The target is a CUB domain of the Drosophila melanogaster cubilin homolog.

Target sequence: LQGRVHLSQSADCNIIIRAPPNYTLSLYYTELIFGTYDCEMENLEVFDRTNRSLQRVCSFVDMGKSLFSNANELRLQMKTGSYLTSLDLTYLAS

Starting nanobody binder (numbered sequentially, not by an antibody scheme): QVQLQESGGGLVQAGGSLRLSCAKSGRGYEIDIMGWFRQAPGKEREFVAAIFWKNDRTNYADSVKGRFTILRDKGMNTAYLQMNSLEPEDTAVYYCAANLYSPRSGLLSAFWGQGTQVTVSS

Computed backbone of the complex, before any changes:
């Protein structure tokens, strides 16, 4: 089970990725653009069902990273401060 | 059509050097930042080095600092990664990546090269 998330010029938002029980989700980032290069102001943060932060990504350094979770549901919280924000990722449930 | 063309990979003995190149082709985009990532078999892709096009600021992963140098030639729209004192642990596919700005749309987009293999033998 695979999918893709692509967002550009978004306002702040939350995206929920949900897989069947007994599956776990992995994320693979291919585009991370936040215009201010200030991780406190602009970022993508990934939470599990208990609102525990699993990863925060925000810059060119983070592009190409992966997240290997033990969860079948992830909440992606996008915090933007500019119209230059762009995100592209692939997710895999396995 | 915009492309990032990578070159310079290959096989080298430990302690040796290689220089990678990444050239941006195509019209309508301007380079904001260009750099390299690498991925070894069974490992996640990791950041290596980047250079900001406007001010020449550089950023390096701790694992390569002091051994690798990233440079750019503005006129050729090309970045170079000079890799010295290579170790077997540097063996990976090296991917060029760039954020390119479109003056027409006012937007930034990420582009990736095809990857080039670097193999360091002991």
């Amino acid at each position: 089970l695979q999918g893709r998330v692509h967002l550009s010029q978004s306002a702040d938002c939350n995206i929920i990725i949900r897989a069947p029980p007994n599956y776990t989700l992995s994320l693979y980032y291919t585009e991370l653009i936040f215009g201010t290069y200030d991780c406190e102001m602009e970022n993508l943060e990934v939470f599990d069902r208990t609102n525990r932060s699993l990863q925060r990504v925000c810059s060119f350094v983070d592009m190409g990273k992966s997240l290997f979770s033990n969860a079948n549901e992830l909440r992606l919280q996008m915090k933007t401060g500019s119209y230059l924000t762009s995100l592209d990722l692939t997710y895999l449930a396995s | 059509q915009v492309q990032l063309q990578e070159s310079g990979g290959g096989l080298v003995q430990a302690g040796g050097s290689l220089r990678l190149s990444c050239a941006k082709s195509g019209r309508g985009y301007e380079i904001d930042i260009m750099g390299w990532f690498r991925q070894a078999p069974g490992k996640e892709r990791e950041f290596v080095a980047a250079i900001f096009w406007k001010n020449d600021r550089t950023n390096y992963a701790d694992s390569v600092k002091g051994r690798f140098t990233i440079l750019r030639d503005k006129g050729m729209n090309t970045a170079y990664l000079q890799m010295n004192s290579l170790e077997p642990e540097d063996t990976a596919v090296y991917y060029c990546a760039a954020n390119l700005y479109s003056p027409r749309s006012g937007l930034l987009s990420a582009f990736w090269g095809q990857g080039t293999q670097v193999t360091v033998s002991s």

All structures here are modeled, so read every effect on binding as a prediction, not a measurement.

## Mutant 1

Q: In the binder's CDR3, N99 rests against target I33 and F60, and L107 against target Q9. How do N99Q and L107E compare with the starting sequence?

A: The mutant is predicted to underperform it, and the start remains the parent sequence. No reliable binding pose emerges, and either change could be responsible.

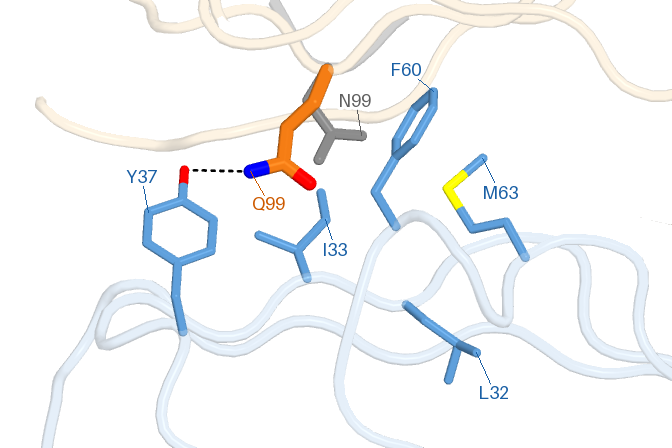
N99Q near target I33, Y37, F60 and M63, with the old side chain gray, the new one orange and the target's residues blue. Dashes in these pictures mark polar contacts in a single prediction; only those that persist from model to model count as bonds in the text.

## Mutant 2

Q: Binder A110, also in CDR3, touches target E31 and M63, and its backbone hydrogen-bonds to E31. Will the target be bound less tightly after N99F and A110S?

A: No, more tightly, by prediction, and both changes carry forward. F99 reaches target Y37 and M63 as well as I33 and F60, while S110 adds a side-chain hydrogen bond to target E31. Fuller hydrophobic contact and the new bond may together outweigh the framework's lost contacts with target T30 and G64.

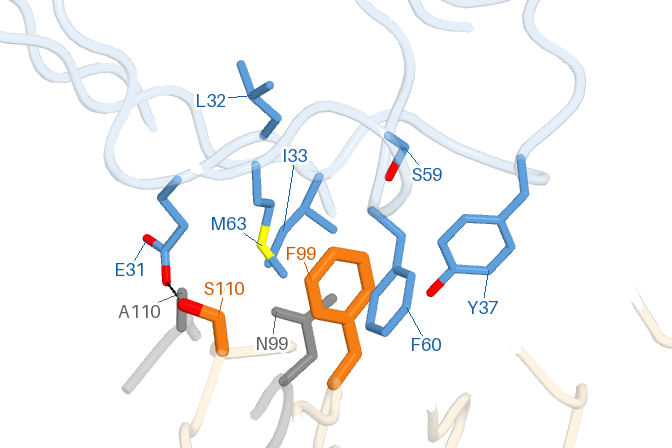
N99F and A110S with target E31, I33, Y37, F60 and M63.

## Mutant 3

Q: Binder D32 in CDR1 hydrogen-bonds to target Y37, and F52 in CDR2 leans on the same tyrosine. Forgive a basic question, but what do D32M and F52M do to affinity?

A: They sharply reduce predicted affinity and are not kept. The binder finds no dependable pose, perhaps because a hydrogen bond and an aromatic partner for Y37 vanish together.

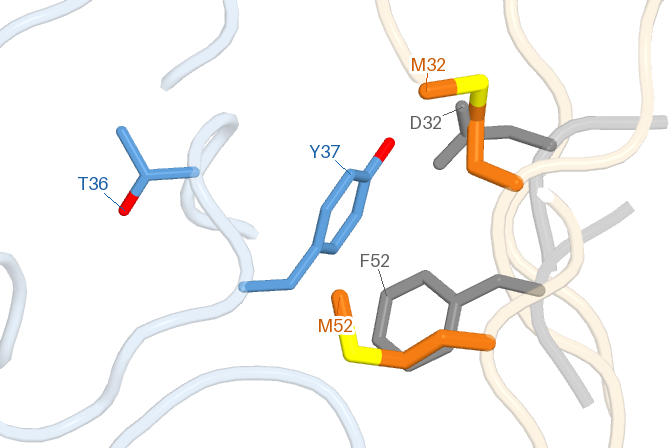
F52M and D32M beside target T36 and Y37.

## Mutant 4

Q: Binder F99 contacts target I33, Y37, F60 and M63, while L100 has no steady partner. How do D32M and F52M fare when joined by F99Q and L100G?

A: This mutant is expected to outperform the parent sequence and replaces it. Both methionines lie against target Y37. Q99 keeps the contacts with target I33, F60 and M63 and hydrogen-bonds to Y37, S59 and the L32 backbone. Binder R57 gains a bond to the target's Y37 backbone.

The methionines fare badly in mutant 3, so F99Q, L100G or both make the difference. Glutamine may supply the polar partner Y37 loses, and glycine may let the loop adjust. Q99 also appears in mutant 1, so its surroundings seem to matter.

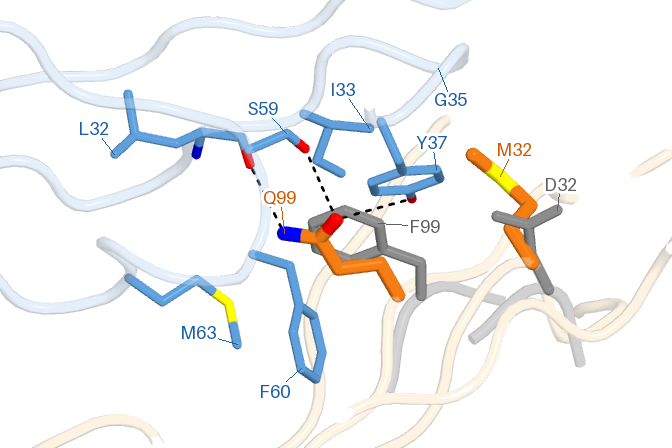
F99Q and D32M with target L32, I33, Y37, S59, F60 and M63.

## Mutant 5

Q: In the binder's CDR1, I33 meets target Y37 and F60, and G35 grazes F60. In CDR3, S109 brushes target E31 and I33, and S110 bonds to E31. Will I33L, G35L, S109R and S110N loosen binding?

A: Yes, the predicted grip is far weaker, and the parent sequence stays. No pose is trustworthy. Larger side chains may crowd target F60 and E31, though no change is tested alone.

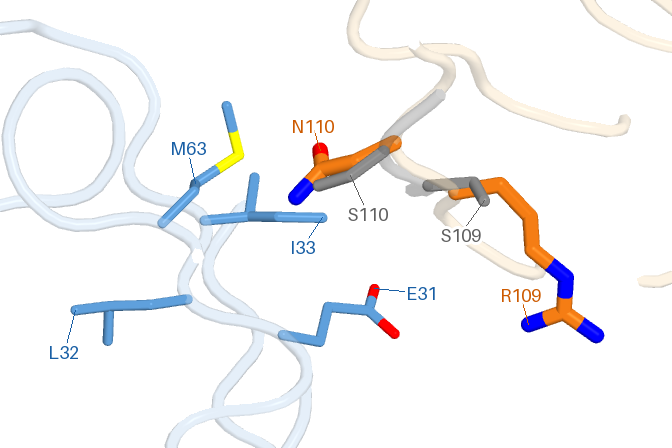
S110N and S109R near target E31, I33 and M63.

## Mutant 6

Q: Binder A98 in CDR3 only skims target F60, while S110 holds target E31. What do A98Q and S110M do to affinity?

A: Predicted affinity falls steeply, so both are dropped. The model cannot place the binder with confidence. Methionine lacks serine's hydroxyl for E31, and both replacements may be too large.

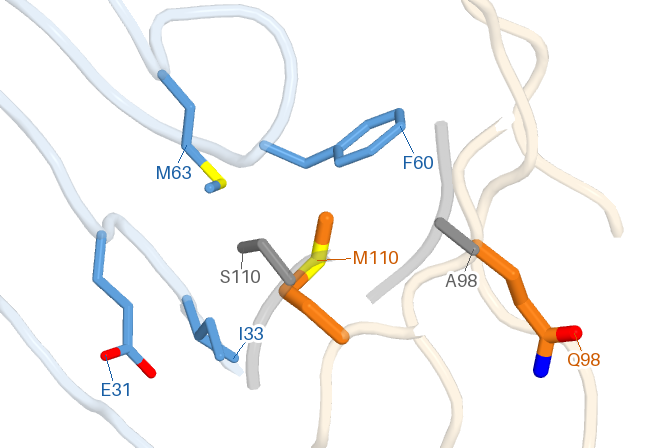
S110M and A98Q near target E31, F60 and M63.

## Mutant 7

Q: Binder I33 sits against target Y37 and F60, and Q99 bonds to target L32, Y37 and S59. How do I33E and Q99L measure up against the parent sequence?

A: They are predicted to underperform it badly and are set aside. No clear pose forms. Glutamate would put a charge against aromatic rings, and leucine cannot make glutamine's side-chain hydrogen bonds; either could hurt.

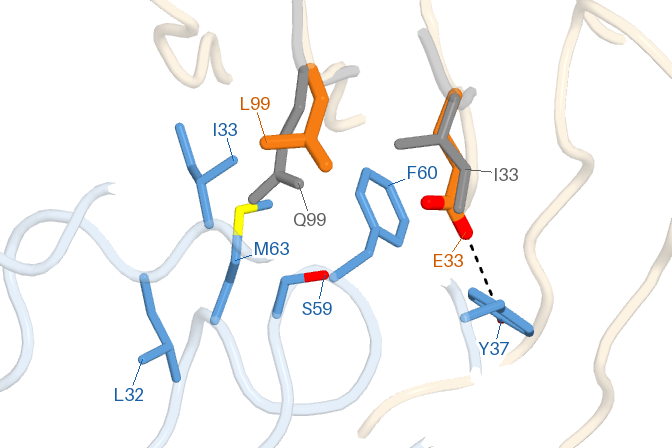
Q99L and I33E with target L32, Y37, S59 and F60.

## Mutant 8

Q: Binder R57 in CDR2 hydrogen-bonds to the target backbone at T36 and Y37, and S110 to target E31. Is the target held less tightly after R57I and S110R?

A: Yes, much less tightly in the model, and the parent sequence stands. The pose becomes uncertain. Isoleucine's side chain cannot bond to backbone, and arginine, despite a charge that complements E31, may not fit at 110.

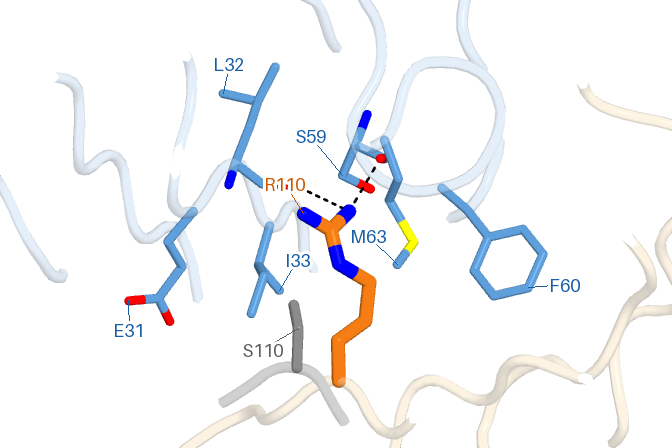
S110R near target E31, I33 and M63.

## Mutant 9

Q: In CDR3, binder A97 touches target F60, and Y101 has no lasting contact. Simply put, what happens to affinity with A97K and Y101F?

A: Computed affinity drops sharply, and neither is retained. No credible pose remains. A long, charged lysine beside F60 seems the likelier cause, though the changes are not separated.

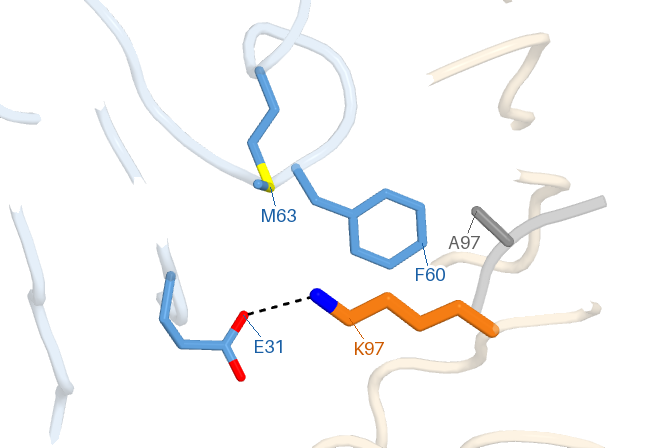
A97K near target E31, F60 and M63.

## Mutant 10

Q: Binder L108 in CDR3 nestles among target I33, L84, T85 and S86, R57 bonds to the target backbone, and G35 and S109 make glancing contacts. How would you rate G35L, R57S, L108Y and S109G?

A: The mutant is expected to fall far short of the parent sequence and is discarded. Its placement is unreliable. Serine may be too short to replace arginine, while leucine at 35 and tyrosine at 108 may be too bulky.

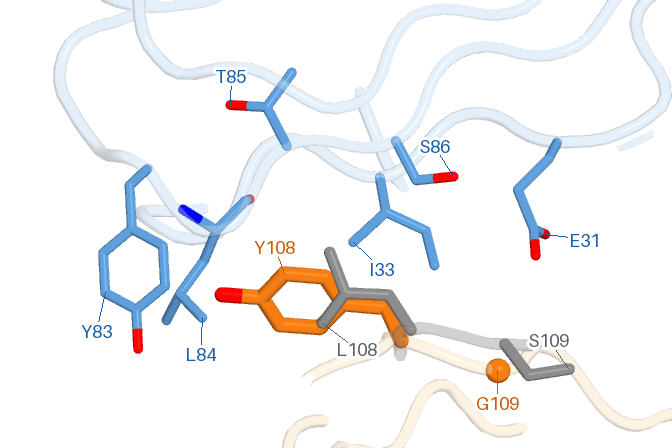
L108Y and S109G, laid onto the earlier design's pose, near target I33, L84, T85 and S86.

## Mutant 11

Q: Binder M52 lies against target Y37, and A97 against target F60. Will M52V and A97D weaken the hold?

A: Yes, the predicted loss is large, so the parent sequence is unchanged. No pose is convincing. Valine may not reach Y37, and aspartate, like lysine before it, brings charge to a hydrophobic spot.

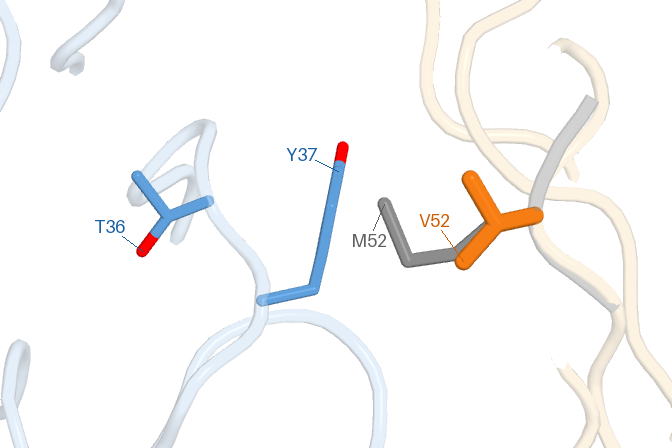
M52V, laid onto the earlier design's pose, beside target T36 and Y37.

## Mutant 12

Q: Binder A98 lightly touches target F60, and S110 bonds to target E31. May I ask what A98P and S110Y do to affinity?

A: They greatly reduce it in the model and are left behind. The binder has no settled pose. Proline may distort the base of CDR3, and tyrosine is another large replacement for a small serine.

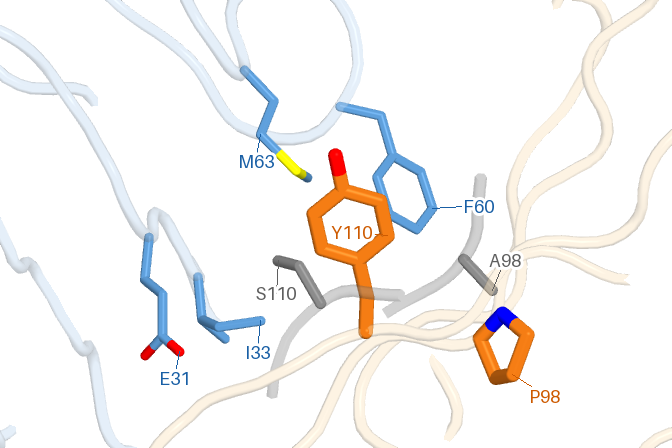
S110Y and A98P near target E31, F60 and M63.

## Mutant 13

Q: Neither binder E30 in CDR1 nor F111 in CDR3 touches the target steadily. How do E30S and F111W compare with the parent sequence?

A: The mutant is predicted to outperform it and becomes the new parent sequence. S30 makes no steady contact, and W111 just grazes target M63. Elsewhere, binder M32 gains target L84 and A97 gains target M63. The benefit may be indirect, since the changed residues' own contacts do not explain it.

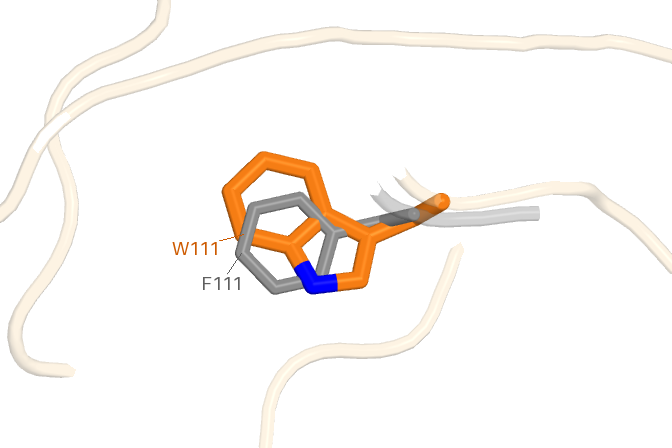
F111W, with no target residue close enough to be drawn.

## Mutant 14

Q: Binder M52 contacts target Y37 and W111 grazes target M63, while P103 and S105 in CDR3 have no steady partners. Is binding looser after M52F, P103E, S105T and W111F?

A: Yes, it is predicted to be looser, and none is adopted. F52 still meets Y37, F111 still brushes M63, and E103 and T105 find no steady partner. Binder M32 loses target L84, which may contribute but cannot be traced to one change.

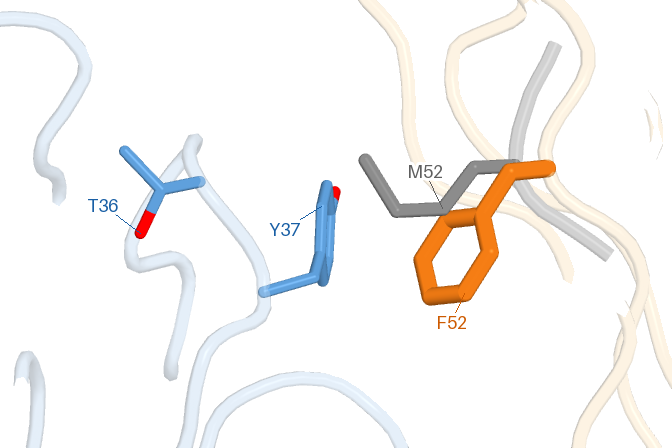
M52F beside target T36 and Y37.

## Mutant 15

Q: Binder M32 bridges target Y37 and L84, and S110 bonds to target E31 and touches M63. What is the effect of M32N and S110A on affinity?

A: They reduce predicted affinity and are not carried forward. The binder shifts to a different pose: N32 bonds to the target's T30 backbone and touches E31, while A110 meets target V61. Losing both a hydrophobic bridge and a hydroxyl may release the earlier arrangement.

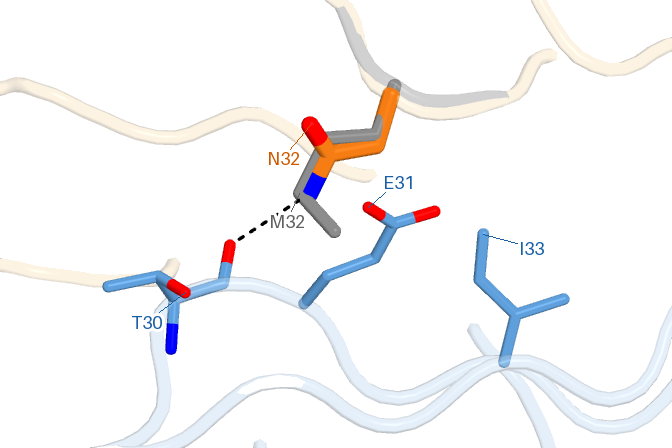
M32N near target T30, E31 and I33, with the old binder laid onto the new pose.

## Mutant 16

Q: Binder M52 rests on target Y37, and Q99 bonds to target L32, Y37 and S59. How does restoring the starting residues, with M52F and Q99N, compare with the parent sequence?

A: It is predicted to do far worse, so the parent sequence stays. F52 keeps Y37, but N99 only touches target I33 and F60, without glutamine's hydrogen bonds. Binder M32, R57 and S110 also lose links to target L84, T36 and E31, respectively. Asparagine is probably too short. The milder loss in mutant 14, which shares M52F, points toward Q99N without proving it.

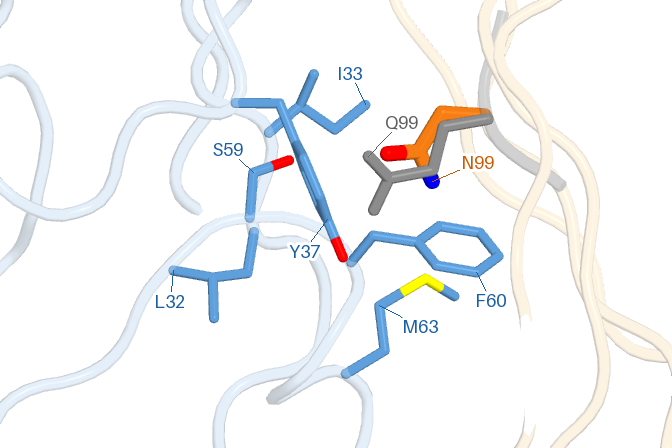
Q99N with target L32, I33, Y37, S59 and F60.

## What the predictions favor

The best design is mutant 13, carrying E30S, D32M, F52M, N99Q, L100G, A110S and F111W. Its interface is confidently modeled, and its predicted binding is far better than the start's.

Final sequence: QVQLQESGGGLVQAGGSLRLSCAKSGRGYSIMIMGWFRQAPGKEREFVAAIMWKNDRTNYADSVKGRFTILRDKGMNTAYLQMNSLEPEDTAVYYCAAQGYSPRSGLLSSWWGQGTQVTVSS

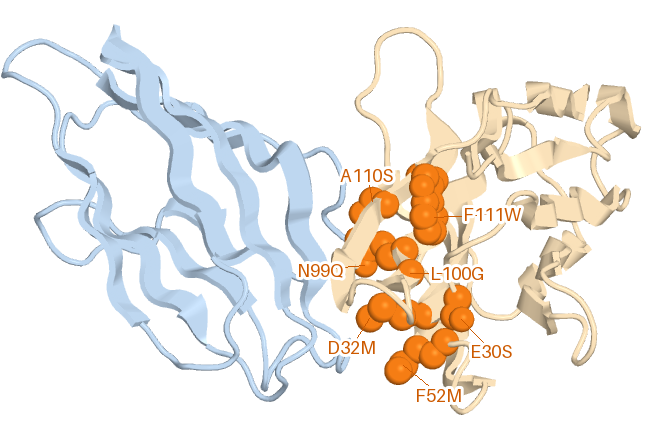
The final complex, with the target pale blue, the binder pale orange and side chains that differ from the start as orange spheres.

The predictions favor a hydrophobic cradle for target F60, V61 and M63, built from binder I33, A50, A97 and framework F37, F47 and W112. Around target Y37 they favor methionines at binder 32 and 52, accompanied by G100 and by Q99, whose amide reaches target L32, Y37 and S59. Binder R57 bonds to the target's T36 and Y37 backbone, L108 covers target I33 and L84 through S86, and a small hydroxyl at 110 suits target E31.

They disfavor charge at binder 33 or 97, extra bulk at 35, 98, 108 or 110, and losing R57 or shortening Q99 in this setting. Every mutant combines changes, so these preferences are inferences that may depend on neighboring residues.